# Shaping a minibinder for a Malacoplasma phosphatase

A tyrosine stands out among the leucines at this binding site on the family 2C serine/threonine phosphatase from Malacoplasma, a surface built from helices, loops and a little strand. The binder is a helical protein of 64 residues. All structures here, and all verdicts on whether binding rises, falls or holds, are computed rather than measured.

Target sequence: MKIAKSLNEKRIIFNKSDTGFIRKTNEDYAWSGTNSVLDSLLIVSDGVGSYEGSDKASEIVSKVFSKSFLSLEYISIDVKKWFEKNIVRAKMIMKEHIKDNGRHMNMATTLVLALIIKKEVHVFWIGDSRAYLIDKKEATQLTEDHNLLNHLLNLNLTHDEIMKYKKHLHSITNSISASTEMAQKYDYLSIPLKSNNFIFLASDGFYNFCQLNNLFDIISDDTNKEVITDELVSNAITNGSNDNISFSYFGLLKES

Starting binder: MSERERELEAKLEKELRLYAFLINMMEIRKIENGGDDEEEDEEYRMWKRQYEQTYRRYERLRRS

In silico complex, binder last:
């Protein structure tokens, strides 16, 4: 167990999820938390679709991970195996929910997850929810969206070949659902977490409508996180967001 | 296997990957839309047929 905190470092952790102005239900889920050994977990999950059940998918997946994280006695051995076990568990719960509520209940969700342990950030993602590294100068996107455009680019298709699929380019090509095989495809990376940086997770209802390069100064203010995050949501709506709006963030700030 | 046959094999593999992505995308869209879009159902069936045809060509090439 680490017995020492970094001297003069402030931990900032928060999340927000808002239905937004247009949608009738919130199919997003955001979560953030710190466990008893001062590891932290951030989650954003965006339910796929507008039908009943899509809000359950994001909730089920997020609760499986957050409960596992809070109850873990030993996280540090294999973060990929921890992720994969919880995905399997989430899919089993989704299957049970579908059986209990009938055959027309299909559910799917995206997931972006940041596990922060020993000042290392482990990022896992499925779909088009994103993780960013935010410092005072800029926001750097860590994740690559699982959408048709990115797959076509990775196949080295020309611009003209890509434009044949124009109407589908931003549609996601990967999600978590009860009906997919149990071996879930996902992407992963890890980076060191440095002081005066934030890890920031967001759904598309936020990141398409926010000036991300301004975020460091805004979220560094820890005096009233509810007001600050309500303003971020309001600004996304004013900038044109018609979707659910969700984000989750963590940072260590050196005190001046 | 000749160099021309290896080039064809690589092309067919690329096409199979493309059609698989389109099929996966359409399956997710079916969940999103509730499966009530006939035009998208036709697209889905078309890409599945393209995948199957491409796979048969790929399999024949690898047997020869």

Each mutant is made from the running best, initially the starting binder, and compared with it.

## The far end of the first helix

Does R29Y+I31V reduce how well the binder holds onto the target?

Result: Yes, the predicted hold is greatly reduced. In the starting binder, Arg29 hydrogen-bonds to target Ser171, and Ile31 rests against target Asn106, Met107 and Ala108. The mutant cannot be placed reliably, and either substitution could be responsible.

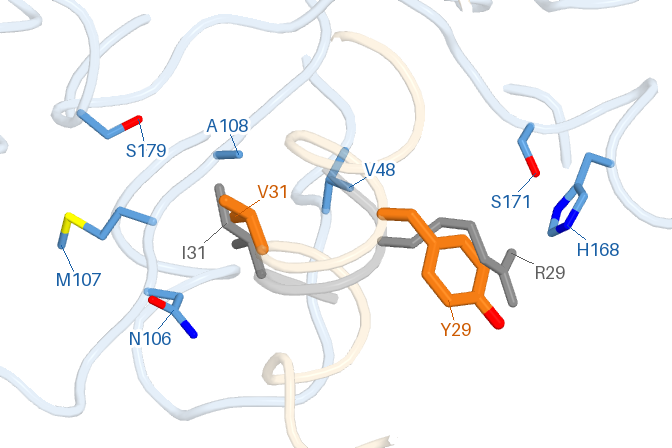
R29Y and I31V, with old side chains in gray, new ones in orange, and target residues including Met107, Ala108 and Ser171 in blue. Here and below, any dashes link polar atoms that lie close in one sampled model; the description keeps to bonds found in a majority of the models.

Does I28K+E32R+N33T give better affinity than the running best has?

Result: No, predicted affinity is far poorer. Binder Ile28 lies along the target loop from Ile172 to Ser175 and Glu32 meets target Val48, while Asn33 has no steady partner. No convincing complex forms, perhaps partly because lysine brings a charge into a closely packed spot.

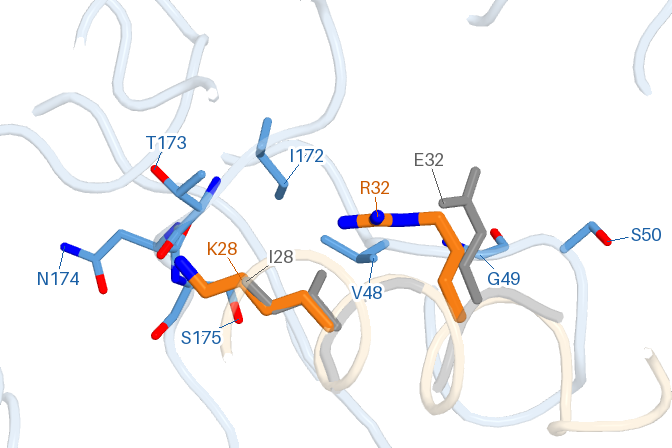
I28K and E32R beside target Val48 and Ile172 to Ser175.

What is the binding outcome of F21Y+E32K+D41E?

Result: A predicted improvement, and all three substitutions are carried forward. Binder Tyr21 keeps the ring contact with target His151 and Leu155, Lys32 still meets target Val48, and position 41 remains without a steady partner. Binder Glu39 loses its salt bridge to target Lys167. These contacts do not explain the gain.

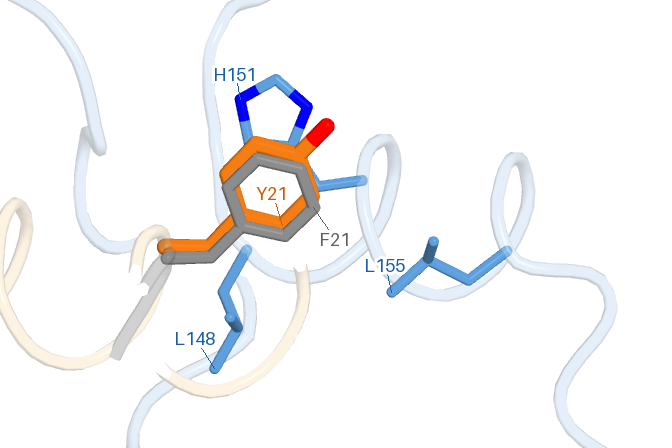
F21Y beside target Leu148, His151 and Leu155.

## The helical patch around target Leu148 and Leu155

Does L22I+K32H loosen the binder's hold?

Result: Yes, the modelled hold is much weaker, with no dependable docking. Binder Leu22 sits against target Leu148 and Tyr165, and Lys32 against target Val48. Isoleucine branches closer to the backbone and histidine lacks lysine's flexible stem, so either may fit less well.

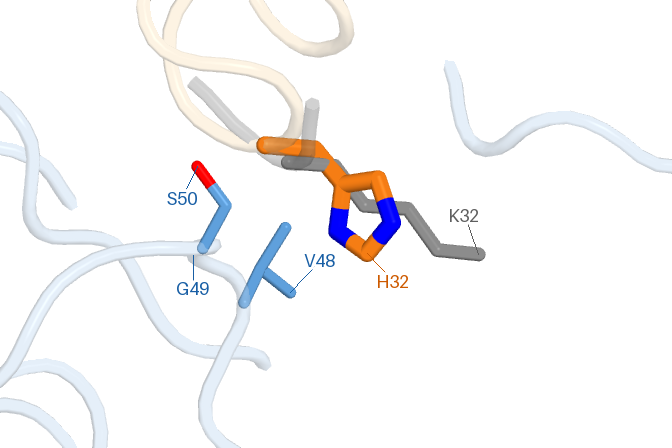
K32H near target Val48, Gly49 and Ser50.

Does K14Y+L22H+M25W surpass the running best in affinity?

Result: No, computed affinity is far poorer. Binder Lys14 hydrogen-bonds to the backbone of target Leu155, while Leu22 and Met25 share target Leu148. The mutant removes that amine, makes position 22 polar and enlarges position 25. Any of these might explain why it finds no settled position.

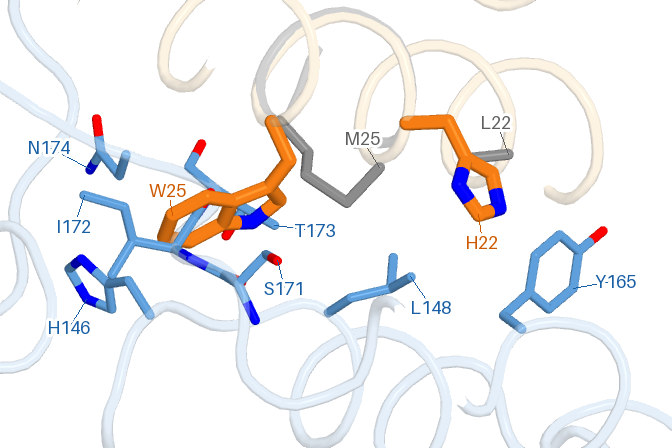
L22H and M25W among target Leu148, Tyr165, Ser171 and Thr173.

What happens to binding with L22W+N24T?

Result: A large predicted reduction, leaving the complex uncertain. Tryptophan may be too big for the place binder Leu22 occupies against target Leu148 and Tyr165. Binder Asn24 only grazes target Thr173, but its replacement could also contribute.

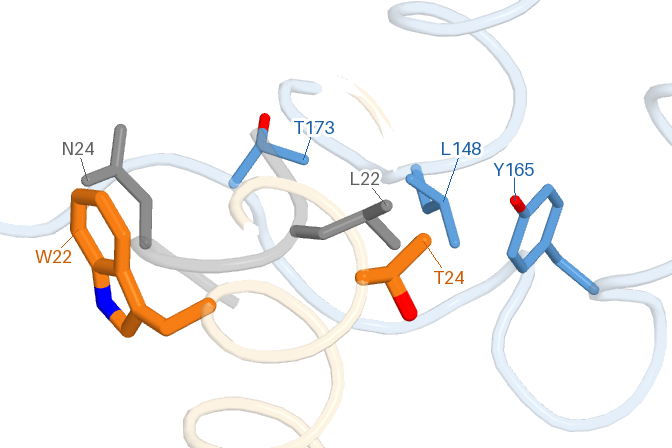
L22W and N24T with target Leu148, Tyr165 and Thr173.

Does R17K+M26Y weaken the hold on the target?

Result: No, the predicted hold becomes firmer, and both substitutions join the running best. Binder Lys17 leans on target Leu155 as arginine does. Where Met26 has no lasting contact, Tyr26 hydrogen-bonds to target His168, which loses its bond to binder Glu43. Tyrosine may be the better partner, though neither substitution is tested alone.

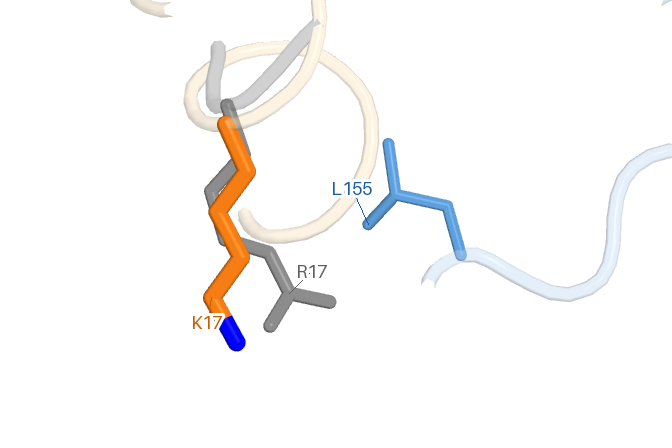
R17K next to target Leu155.

## The loop around target Ile172 and the neighbouring strands

Does K17L+I31V+G34V give better affinity than the running best?

Result: No, expected affinity is far poorer, and no reliable binding mode emerges. In the running best, Lys17 touches target Leu155, Gly34 brushes target Tyr51, and Ile31 nestles among target Val48, Asn106, Met107 and Ala108. Valine may underfill that space, or restrict the binder's loop where it replaces glycine.

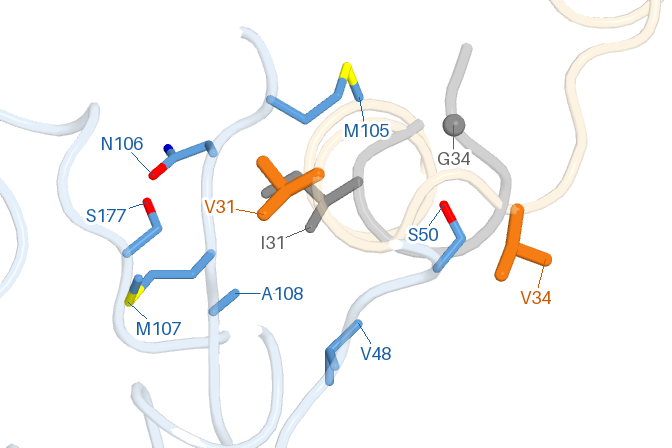
I31V and G34V near target Val48, Asn106, Met107 and Ala108.

What is the binding outcome of M25I+I28L?

Result: A predicted reduction. Binder Ile25 keeps target Leu148 and Ser171 but trades His168 for Thr173. Binder Leu28 retains only Ile172 of the target loop. Elsewhere, binder Tyr21 and Leu22 lose target Leu155 and Leu148 respectively, while new contacts include a hydrogen bond from binder Asn24 to the backbone of target Thr173. Both substitutions remain hydrophobic, suggesting that shape matters to how the helix sits.

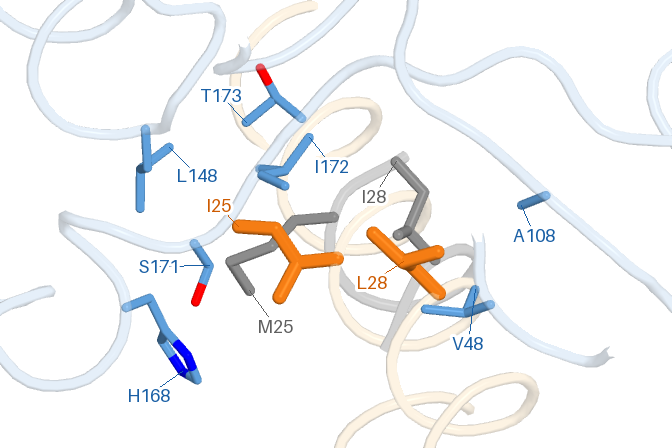
M25I and I28L with target Leu148, His168, Ser171, Ile172 and Thr173.

Does R29Q+K32W reduce the binder's grip?

Result: Yes, the computed grip is reduced. Binder Trp32 reaches beyond target Val48 to Ala108, Ile172 and Ser175, but Gln29 only skims target Ser171, where arginine makes a hydrogen bond. The wider packing may not repay that loss, or may itself be awkward.

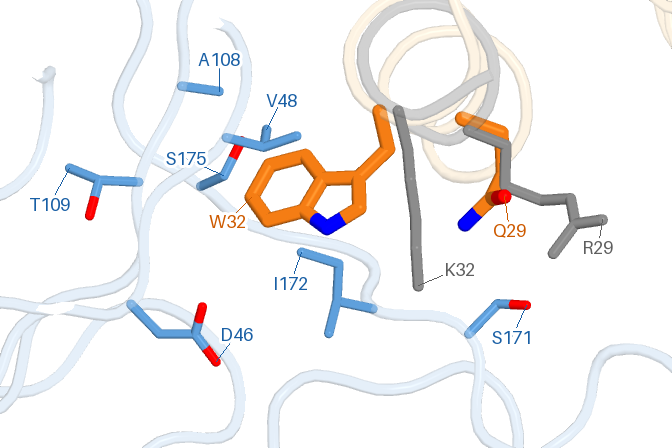
R29Q and K32W among target Val48, Ala108, Ser171, Ile172 and Ser175.

Does I31N+G34R raise affinity above that of the running best?

Result: No, predicted affinity is much poorer, and the binder's placement becomes unclear. Asparagine puts a polar amide where binder Ile31 meets target Val48, Met107 and Ala108, plausibly a poor match for those nonpolar residues. Arginine also adds bulk and charge near target Tyr51.

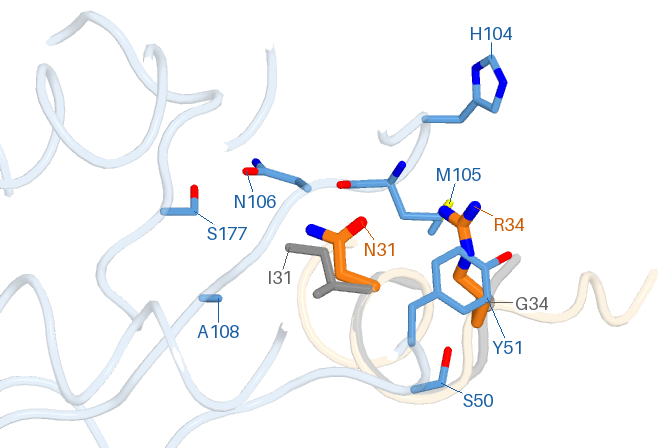
I31N and G34R near target Tyr51, Asn106 and Ala108.

How does binding fare with M25F+K32Y?

Result: A large computed reduction, with no trustworthy complex. Binder Met25 fits against target Leu148, His168 and Ser171, and Lys32 against target Val48. Rigid rings may be unable to follow surfaces that these flexible chains can.

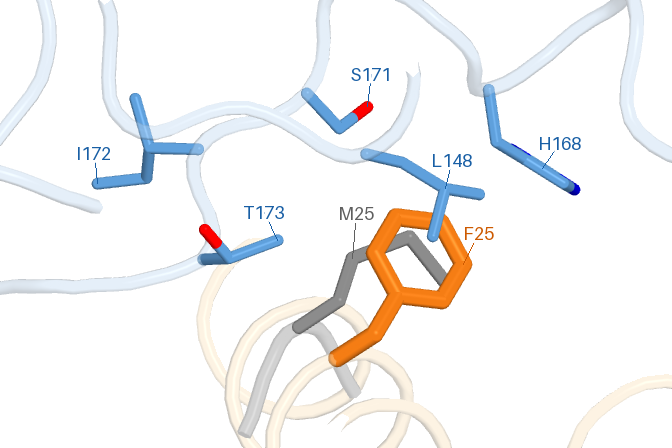
M25F beside target Leu148, His168 and Ser171.

Does I28Q+I31W lessen how well the binder holds on?

Result: Yes, the predicted hold falls sharply, and no clear docking remains. The two binder isoleucines cover target Ile172 to Ser175 and the patch around target Ala108. Making one polar and the other much larger could disrupt both contacts.

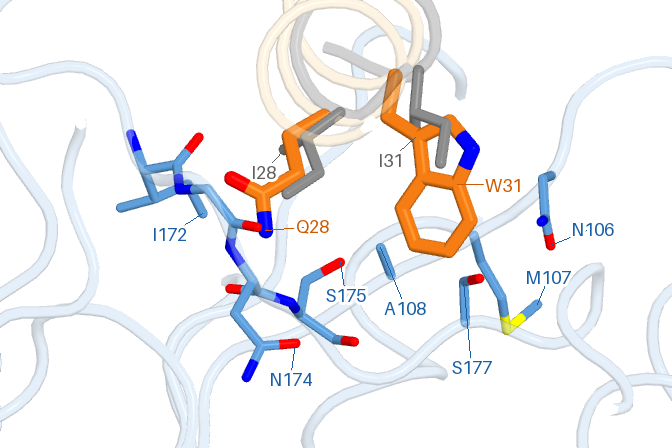
I28Q and I31W with target Asn106 to Ala108 and Ile172 to Ser175.

Does L22F+I31A+E40D offer better affinity than the running best?

Result: No, modelled affinity is far poorer, with no secure placement. Alanine removes most of the side chain that binder Ile31 presents to target Val48 and Asn106 to Ala108. That is a plausible cause, although the mutant also alters binder Leu22, beside target Tyr165, and Glu40, which just reaches target His168.

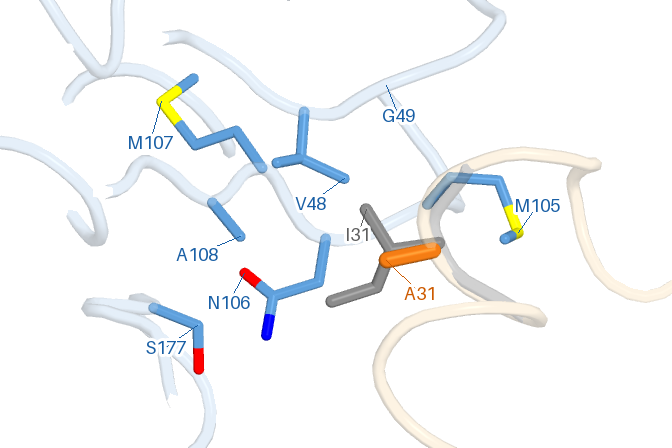
I31A near target Val48, Asn106, Met107 and Ala108.

## The flanks at target Arg103 and Tyr165

What is the binding outcome of K30A+Q53E?

Result: A predicted improvement, and both substitutions are kept. Neither original residue has a steady target contact, nor does Glu53, and Ala30 only lightly meets target Arg103 and His104. However, Arg103 gains a salt bridge with binder Glu41, packing with binder Tyr44 and a hydrogen bond with the backbone of binder Tyr26. Meanwhile, binder Trp47 eases off target Tyr165. Removing a long, positive lysine may let the arginine approach, though Q53E also makes the binder more negative.

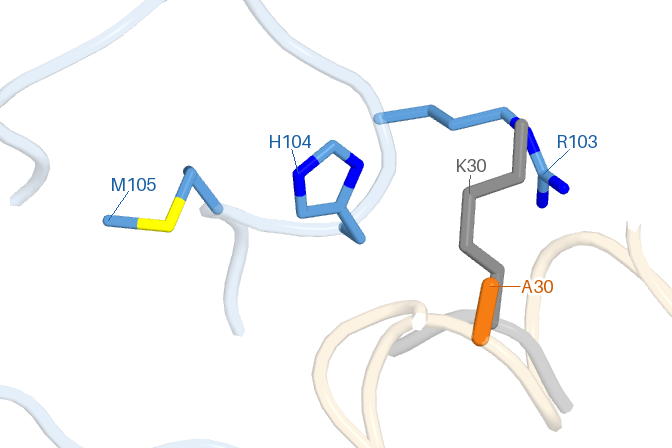
K30A beside target Arg103, His104 and Met105.

Does I28T+A30D+W47L reduce the hold on the target?

Result: Yes, the expected hold is far weaker, and the mutant cannot be positioned with confidence. Threonine offers less nonpolar surface than binder Ile28 to target Ile172 and its neighbours. Binder Ala30 and Trp47 make only glancing contacts, but their replacements may matter too.

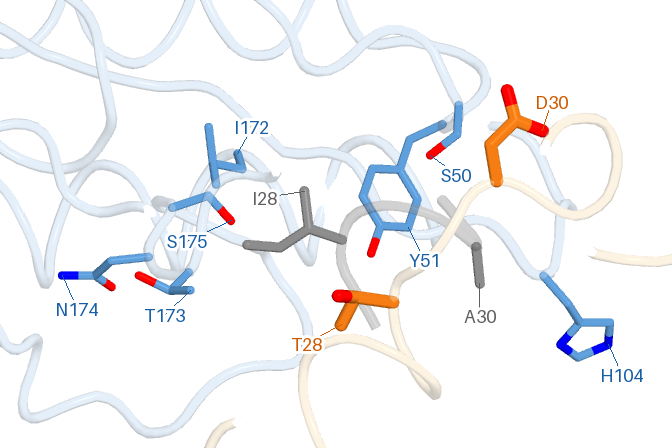
I28T and A30D near target His104 and Ile172 to Ser175.

Does L18M+L22F give better affinity than the running best has?

Result: No, predicted affinity is about equal, so neither substitution is kept. Binder Met18 settles against target Leu155 and Leu157, whereas Leu18 makes only faint contacts. Binder Phe22 keeps target Leu148 and Tyr165 and adds Leu152, and binder Trp47 regains target Tyr165. The extra contact brings no evident benefit. Since Phe22 is tolerated here, I31A becomes a likelier cause of the loss with L22F+I31A+E40D.

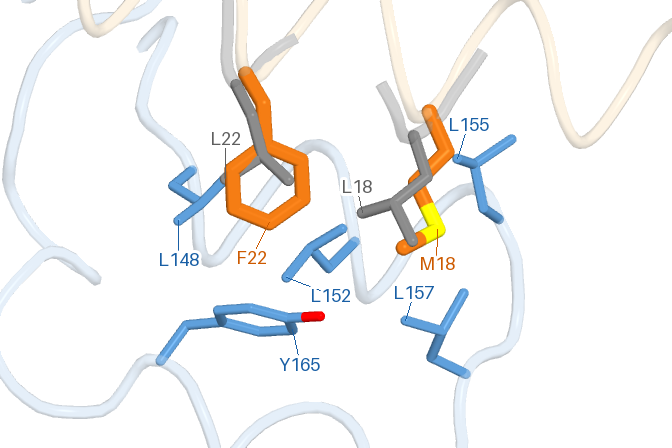
L18M and L22F among target Leu148, Leu152, Leu155, Leu157 and Tyr165.

## The whole interface

The best design overall carries R17K+F21Y+M26Y+K30A+E32K+D41E+Q53E and is predicted to bind far better than the start, with a confidently modelled interface.

Final binder: MSERERELEAKLEKELKLYAYLINMYEIRAIKNGGDDEEEEEEYRMWKRQYEETYRRYERLRRS

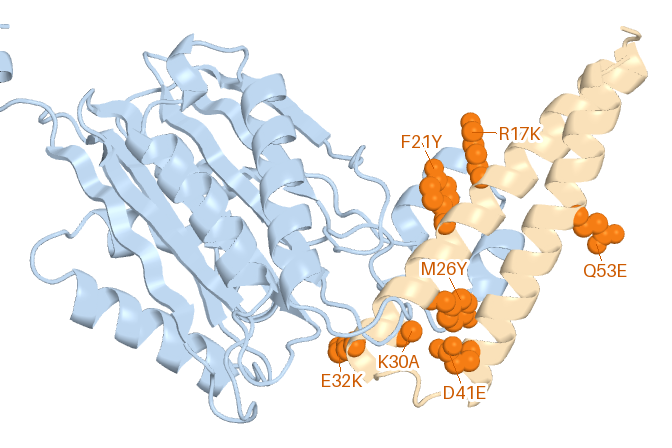
The final complex, with the target in pale blue, the binder in pale orange and side chains that differ from the start as orange spheres.

The predictions favor a binder whose first helix lays a largely hydrophobic face across the site. At one end, binder Lys14, Lys17 and an aromatic ring at position 21 gather around target Leu155. Leucine suits binder position 22, against target Leu148 and Tyr165, and phenylalanine is tolerated alongside Met18. Further along, the favored binder residues are flexible Met25, Ile28 on the target's Ile172 loop, Arg29 bonding to target Ser171, and Ile31 and Lys32 by target Val48. On the flank, a small residue at binder position 30 goes with binder Tyr26, Glu41 and Tyr44 engaging target Arg103.

The predictions disfavor bulky rings at binder position 25, replacing Arg29, and changing the shape or polarity of Ile28 or Ile31. Every mutant that alters one of these four positions fares worse, although each carries other substitutions as well. The modelled gains come from preserving that core and adjusting the residues around it.